Substitutions in a nanobody against acyl-coenzyme A thioesterase THEM4

THEM4 target sequence: MKNRQMIPGPDFDEASPGWELTWPFPDTARPGSFVSGDPEGQRIRIKYYRRKEDGALVGKAWFGPDAEGPPGHAHGGSMSAVLDEAMGGSAWLAGYAVVAVRLIIDLRRMLPLGTAVFFEGSVEKVDGRKIHTRGKLTNAAGEVYAESQGLFIVLSQERFRGQSV

Starting nanobody sequence: QVQLQESGGGLVQPGGSLRLSCAASGFTFSKAKGRWYRQAPGEEREFVAFIGFIGSNTNYADSVKGRFTISRDNGKNTLYLQMNSLKPEDTAVYFCVAVLTSDDKSWGQGTQVTVSS

A model of the two together, with the target as the first chain:
């Protein structure tokens, strides 16, 4: 029986130049959230920053052994979940209270388990209540593991009445 | 055909204020993100301020935070930079930038700001 415990490298907690540590979601964010709710666990670890120069949501995500899909590699769904967070979080950072309506994910490279990668999400276009976003996962050399487009919808006050802060 | 025209630069004493304006034409400014950059002689161009599609979505370089305020008036197709408590280190040519898409950015010609006694 193999020990499947892994940890990120020491630079996982370091911000890149021009990044400001942030929490993009409403203050009601909870322990146990699918992507960010187990920050010392073996599935996904993630840290969020705002890139000052363009307002993008950026950061590092780490996929551990419990995020396995193909042998030794991150499940495409786990990569997609990080991209959903990056894109949706970028809309929340930009001042839009949103939910996802459509995600388009292009999986480009298999991502080895235990690897920390860079994510980014940004708002590209606003059309009434429709918020169009883009995302990508890359390594430090800029090679793309996945890229995405997301359509999000601004929620009405009535839909959030029971979630007021 | 996309054009950005900065104005409002000039000579000011330390501690003074200036308001830069950037008038946009040839496109709908409300569909763009806004930025200000500056460049001092012999230096690389430096990020100053960002504004998103919503006027409250702003970011600043640490060197200007608390002193400068970026804003926009989409009805006038204009981006602004209010600069208070100016220091000699703020002396530079200031450029506005409109970002329509990740591949479609427009730069103004720049306006000189000089902070000197």
């Amino acid at each position: 029986m193999k020990n499947r415990q892994m940890i990120p490298g020491p630079d996982f907690d370091e911000a890149s130049p021009g990044w400001e540590l942030t929490w993009p979601f409403p203050d009601t964010a909870r322990p146990g959230s699918f992507v960010s709710g187990d920050p010392e666990g073996q599935r996904i670890r993630i840290k969020y920053y705002r890139r000052k120069e363009d307002g993008a949501l950026v950061g590092k995500a780490w996929f551990g052994p419990d995020a396995e899909g193909p042998p030794g590699h991150a499940h495409g769904g786990s990569m997609s979940a990080v991209l959903d967070e990056a894109m949706g979080g970028s809309a929340w950072l930009a001042g839009y209270a949103v939910v996802a309506v459509r995600l388009i994910i292009d999986l480009r490279r298999m991502l080895p388990l235990g690897t920390a990668v860079f994510f980014e999400g940004s708002v590209e276009k606003v059309d009434g209540r429709k918020i169009h976003t883009r995302g990508k996962l890359t390594n430090a050399a800029g090679e793309v593991y996945a890229e995405s487009q997301g359509l999000f919808i601004v929620l009405s006050q009535e839909r959030f009445r029971g979630q007021s802060v | 055909q996309v054009q950005l025209q900065e104005s409002g630069g000039g000579l000011v004493q330390p501690g003074g204020s200036l308001r830069l304006s950037c008038a946009a034409s040839g496109f709908t400014f409300s569909k763009a993100k806004g930025r200000w950059y500056r460049q001092a002689p012999g230096e690389e161009r430096e990020f100053v301020a960002f504004i998103g599609f919503i006027g409250s979505n702003t970011n600043y370089a640490d060197s200007v935070k608390g002193r400068f305020t970026i804003s926009r008036d989409n009805g006038k197709n204009t981006l602004y930079l209010q600069m208070n408590s100016l220091k000699p280190e703020d002396t530079a040519v200031y450029f506005c930038v409109a970002v329509l898409t990740s591949d479609d950015k427009s730069w103004g010609q720049g306006t000189q700001v000089t902070v000197s006694s």

The site on THEM4 includes a charged stretch from Arg50 to Gly55, a helix end and loop from Leu93 to Tyr96, and strand residues Ser122 to Val126 and Arg134. Numbering is sequential along each chain and follows no antibody scheme. All structures and binding changes here are computed, not measured. Each candidate is built on the template, meaning the best design so far.

The candidate carrying Arg35Met shows a predicted loss of affinity compared with the template. In CDR1, Arg35 hydrogen bonds to the backbone of target Glu53 and rests against Asp54. Methionine cannot donate that bond, which may matter in this template, but the new complex is too uncertain to tell.

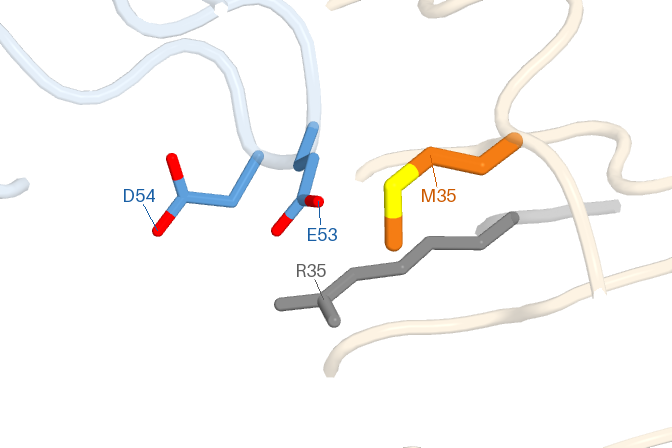
Arg35Met beside target Glu53 and Asp54, with the old side chain gray, the new one orange and target residues blue. The close-ups each come from a single predicted structure, whose polar contacts are dashed; only those that persist from model to model count as bonds in the text.

Phe50Leu + Ile54Leu makes for a worse binder in the prediction. In CDR2, Phe50 lies against target Glu53, Asp54 and Gly55, while Ile54 meets Gly95 and Tyr96. Both stay hydrophobic, so shape may be the issue, though no reliable pose emerges and neither substitution can be singled out.

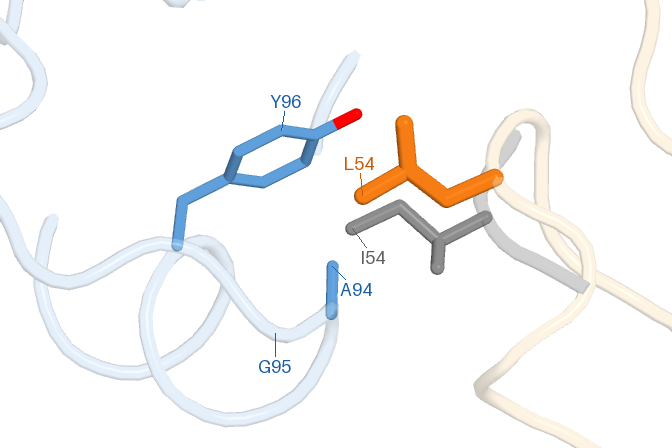
Ile54Leu laid onto the template's pose, near target Ala94, Gly95 and Tyr96.

Predicted affinity following Lys33Arg turns out lower. Lys33 in CDR1 hydrogen bonds to the backbone of target Val123. Arginine keeps the charge but has a broader tip that may fit less well; its placement is unresolved.

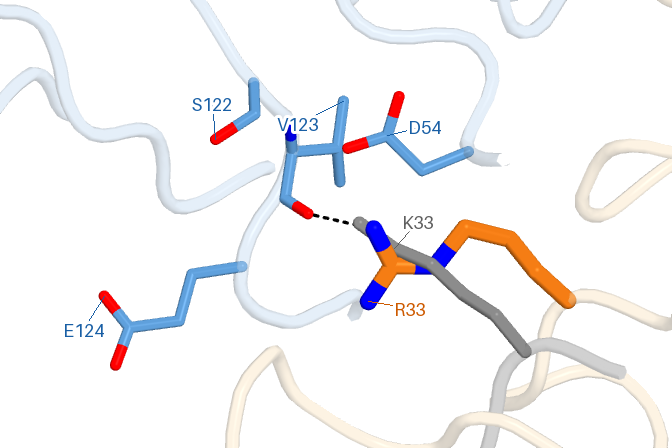
Lys33Arg near target Asp54, Ser122, Val123 and Glu124.

Grafting Phe50Met + Ile54Val onto the template loosens its modelled grip. The flat ring against target Glu53 to Gly55 becomes a flexible chain, and the residue facing Tyr96 shrinks. Either could cost packing, but again there is no dependable structure.

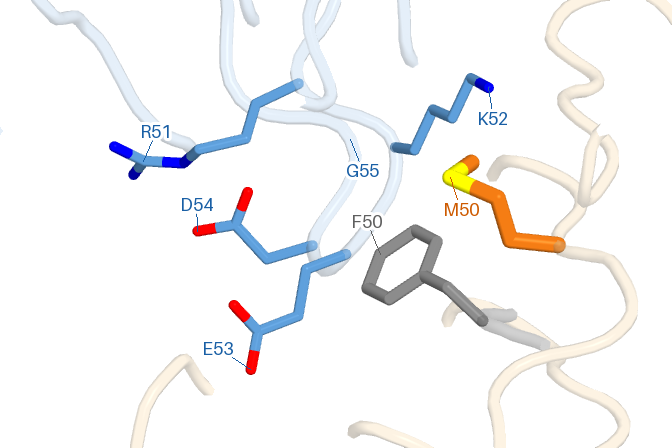
Phe50Met beside target residues Arg51 to Gly55.

Against the template, Thr58Ile + Asn59Ser + Ser102Ile shows a predicted gain in affinity. Asn59 hydrogen bonds to target Arg50 and contacts both it and Lys52, whereas the shorter serine bonds to the Lys52 backbone and stays against that residue. Position 58 only grazes Arg50 either way, and position 102 in CDR3 trades a faint contact with target Glu124 for faint ones with Ser122 and Arg134. Nearby, binder Ser56 and Asn57 gain bonds to the backbones of target Ala94 and Gly55 respectively, and Asn57 reaches Leu93. CDR2 seems to settle better, though the credit cannot be divided. This becomes the template.

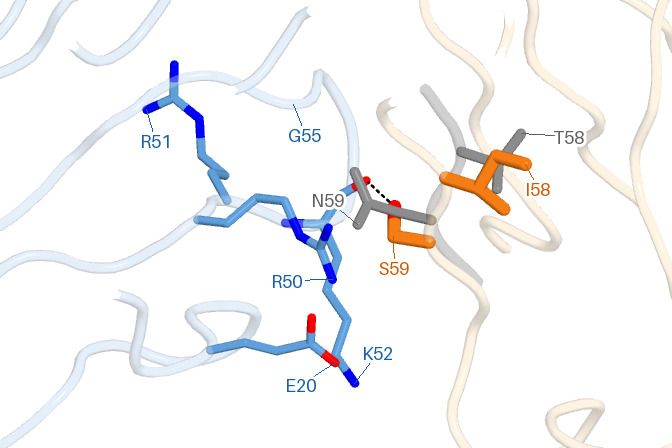
Asn59Ser and Thr58Ile with target Glu20, Arg50, Arg51, Lys52 and Gly55.

On this template, Arg35Met makes for a better predicted binder and is carried forward. The bond to the target Glu53 backbone disappears, methionine only brushes that residue, and binder Tyr37 stops packing against it. Meanwhile Ile102 settles onto target Glu124 and Arg134. The same substitution was unfavorable earlier, so its value apparently depends on its surroundings: giving up arginine may pay only when Ile102 can make up the contact.

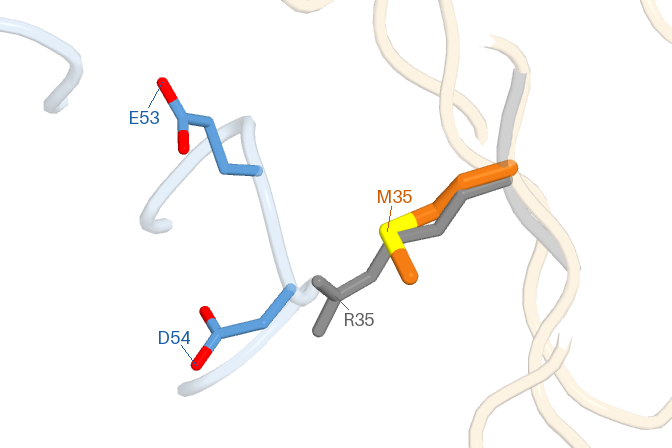
Arg35Met in the updated template, beside target Glu53 and Asp54.

Computed affinity following Ser59Asp turns out far lower. The serine hydroxyl can donate a hydrogen bond to the backbone of target Lys52, which a carboxylate cannot. Aspartate might look attractive near target Arg50 and Lys52, but Glu20 and Glu53 are also close. With no trustworthy pose, repulsion remains a guess.

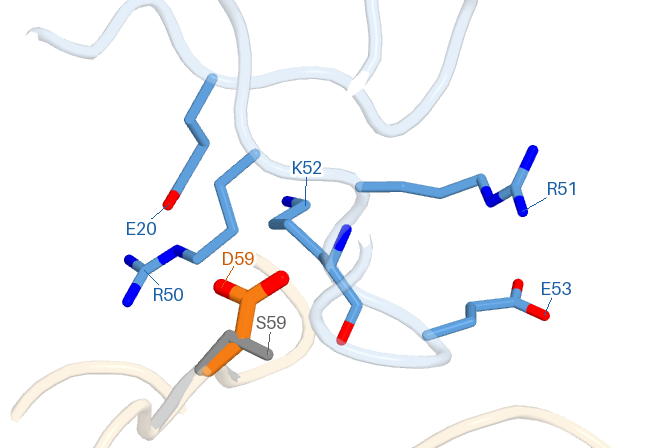
Ser59Asp laid onto the template's pose, among target Glu20 and Arg50 to Glu53.

Grafting Ile54Lys + Gly55Asp onto the template improves its modelled grip, and both are kept. Lysine preserves the packing on target Gly95 and Tyr96 and adds a hydrogen bond to the Gly95 backbone, a plausible use of its long carbon chain and amine tip. Binder position 55 has no lasting target contact before or after. The loop also readjusts: Phe53 gains target Glu124 and Ser59 bonds to Arg50, while binder Ser56, Asn57 and Ile58 lose bonds to target Ala94, Gly55 and Arg50 respectively. Lysine is the visible contributor, but aspartate could act through loop shape.

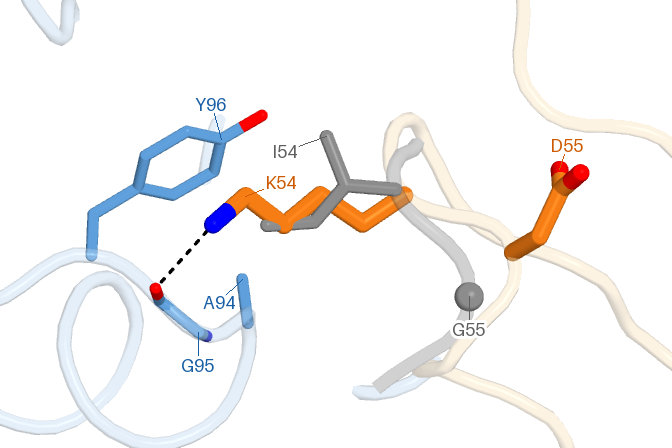
Ile54Lys and Gly55Asp near target Ala94, Gly95 and Tyr96.

Compared with the template, Lys33Tyr + Ile102Met shows a large predicted loss of affinity. It replaces both the amine bonded to the target Val123 backbone and the branched side chain resting on Glu124 and Arg134. Disturbing both may unseat the nanobody from these strands, though the model cannot place the candidate with confidence.

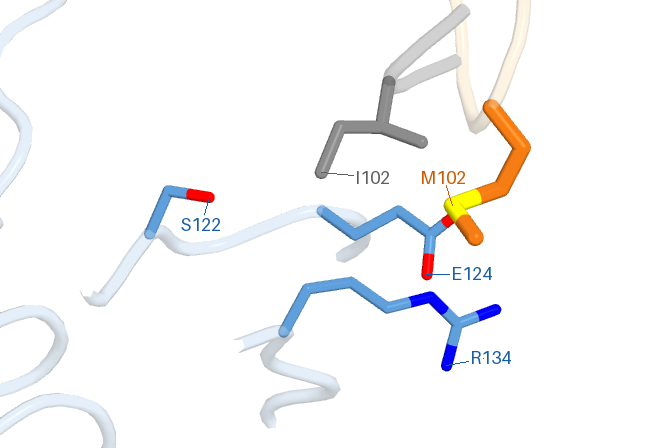
Ile102Met laid onto the template's pose, near target Ser122, Glu124 and Arg134.

Phe50Tyr makes for a worse binder in the model. The ring still covers target Glu53, Asp54 and Gly55, and the new hydroxyl even bonds to the Asp54 backbone. These contacts do not explain the loss, although stripping water from a hydroxyl can cost more than its new bond returns.

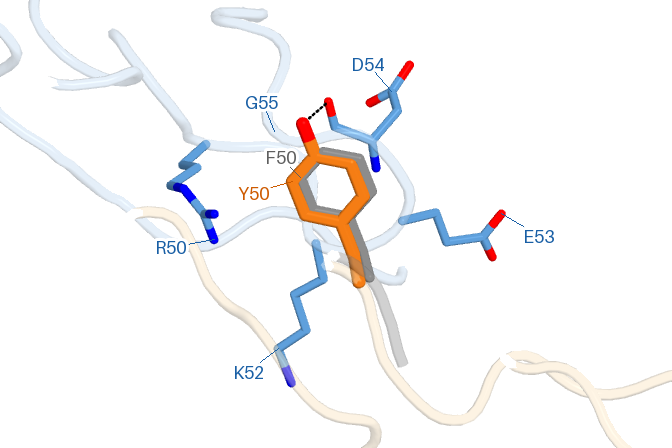
Phe50Tyr with target Arg50 and Lys52 to Gly55.

Predicted affinity following Phe53Ile turns out lower. Phe53 in CDR2 spans target Val123, Glu124 and Val126, while isoleucine reaches only Val126. Binder Ile102 picks up target Ser122, but that apparently does not replace the ring's coverage of the strand.

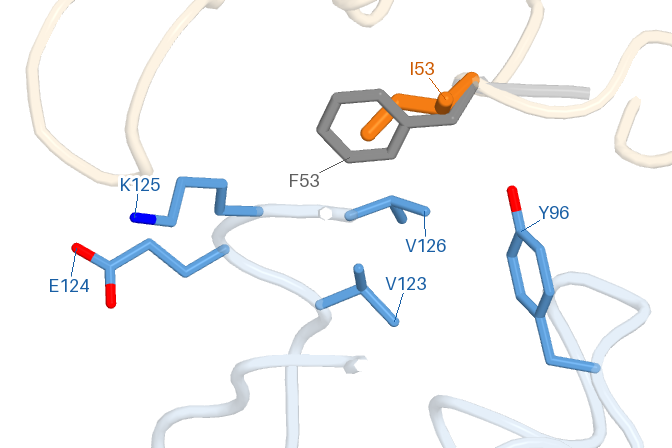
Phe53Ile near target Tyr96 and Val123 to Val126.

Grafting Phe53Tyr + Ile58Pro onto the template greatly loosens its predicted grip. Tyrosine keeps target Val123 and Val126 but exchanges Glu124 for Ala94 and Tyr96. Proline, like isoleucine, hardly meets target Arg50, yet the existing bonds from binder Asn57 and Ser59 to that arginine vanish. In their place, the Asn57 backbone bonds to it and Phe50 leans on it, while Lys33 gains a bond to the target Asp54 backbone. Proline may distort CDR2, or the shifted ring may be responsible.

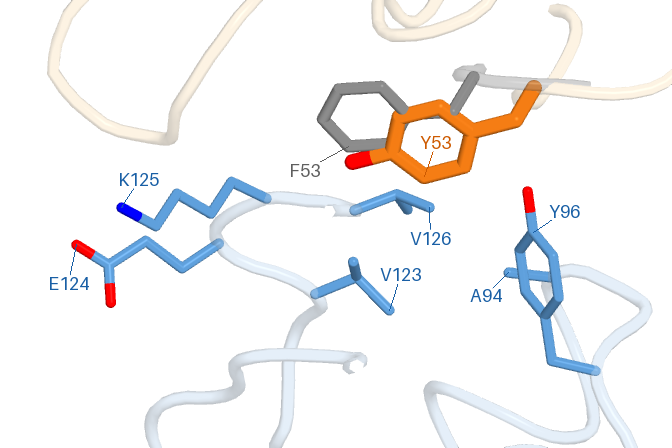
Phe53Tyr near target Ala94, Tyr96 and Val123 to Val126.

Relative to the template, Phe53Tyr + Ile58Tyr + Ser59Pro shows a steep predicted loss of affinity. Proline lacks the hydroxyl with which Ser59 engages target Arg50 and Lys52, and it constrains the backbone beside a now bulkier residue 58. No convincing complex forms, so the blame cannot be apportioned.

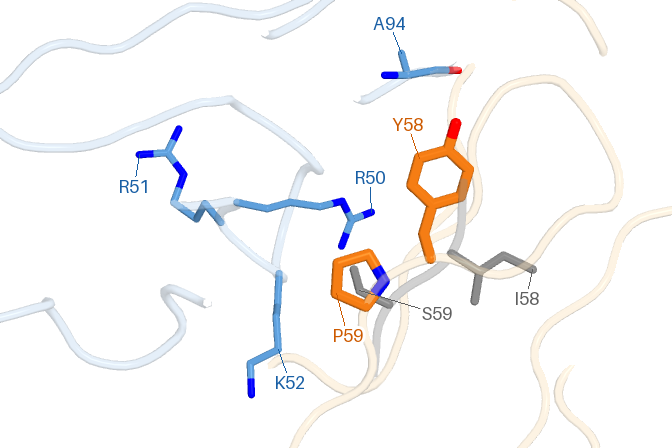
Ser59Pro and Ile58Tyr laid onto the template's pose, near target Arg50, Arg51, Lys52 and Ala94.

Lys33Leu + Phe53Trp + Ser59Gly makes for a far worse predicted binder. It removes the side chains that bond to target Val123, Arg50 and Lys52, and enlarges the ring facing Val126. Any of these could hurt, and the binding geometry is left uncertain.

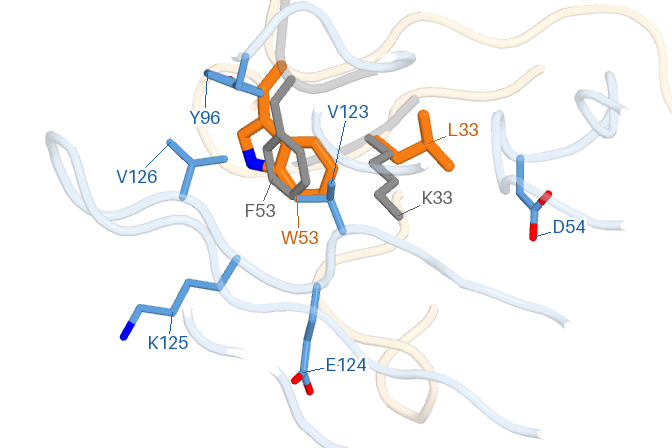
Phe53Trp and Lys33Leu laid onto the template's pose, near target Asp54, Tyr96 and Val123 to Val126.

Modelled affinity following Asn57Phe turns out lower. Asn57 hydrogen bonds to target Arg50, whereas phenylalanine spreads over Arg50, Gly55, Leu93 and Ala94. Binder Ser59 also loses its bond to Arg50, although the Ile58 backbone gains one. This arginine seems better served by polar side chains than by extra hydrophobic surface.

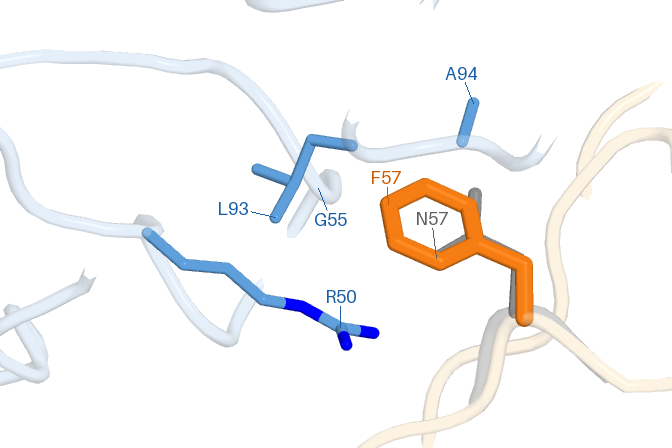
Asn57Phe with target Arg50, Gly55, Leu93 and Ala94.

The best design overall is the template carrying Arg35Met + Ile54Lys + Gly55Asp + Thr58Ile + Asn59Ser + Ser102Ile. It is predicted to bind far better than the starting nanobody, with moderate confidence in the interface.

Its sequence is: QVQLQESGGGLVQPGGSLRLSCAASGFTFSKAKGMWYRQAPGEEREFVAFIGFKDSNISYADSVKGRFTISRDNGKNTLYLQMNSLKPEDTAVYFCVAVLTIDDKSWGQGTQVTVSS

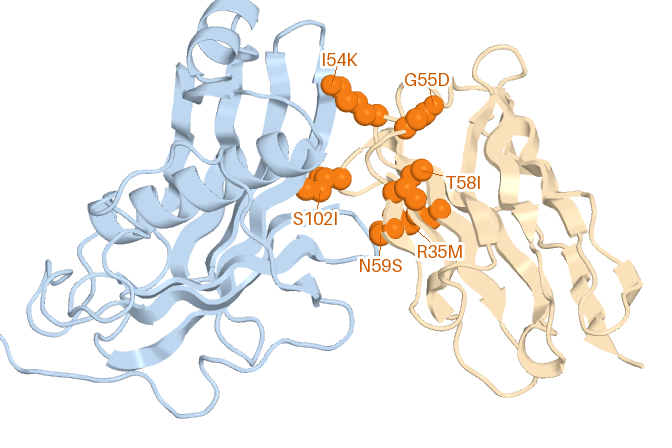
The whole final complex, with the target pale blue, the binder pale orange and side chains that differ from the start as orange spheres.

For this target, the predictions favor phenylalanine at binder positions 50 and 53, covering target Glu53 to Gly55 and the Val123 to Val126 strand. They favor lysines that reach the target backbone, Lys33 to Val123 and Lys54 (tested only with Asp55) to Gly95. Target Arg50 and Lys52 suit small, neutral hydrogen bonders, Asn57 and Ser59. Ile102 supplies packing on target Glu124 and Arg134, and Met35, against target Asp54, helps only in the later background. Framework Tyr37, Phe47 and Asp62, never varied, hold target Lys52 and Glu53 through hydrogen bonding, packing and a salt bridge.

The predictions argue against arginine at binder position 33, tyrosine at 50, isoleucine at 53, phenylalanine at 57 and aspartate at 59. Prolines at 58 or 59 also look risky, though they appear only in combinations. An added hydrogen bond or a wider contact does not by itself predict tighter binding here.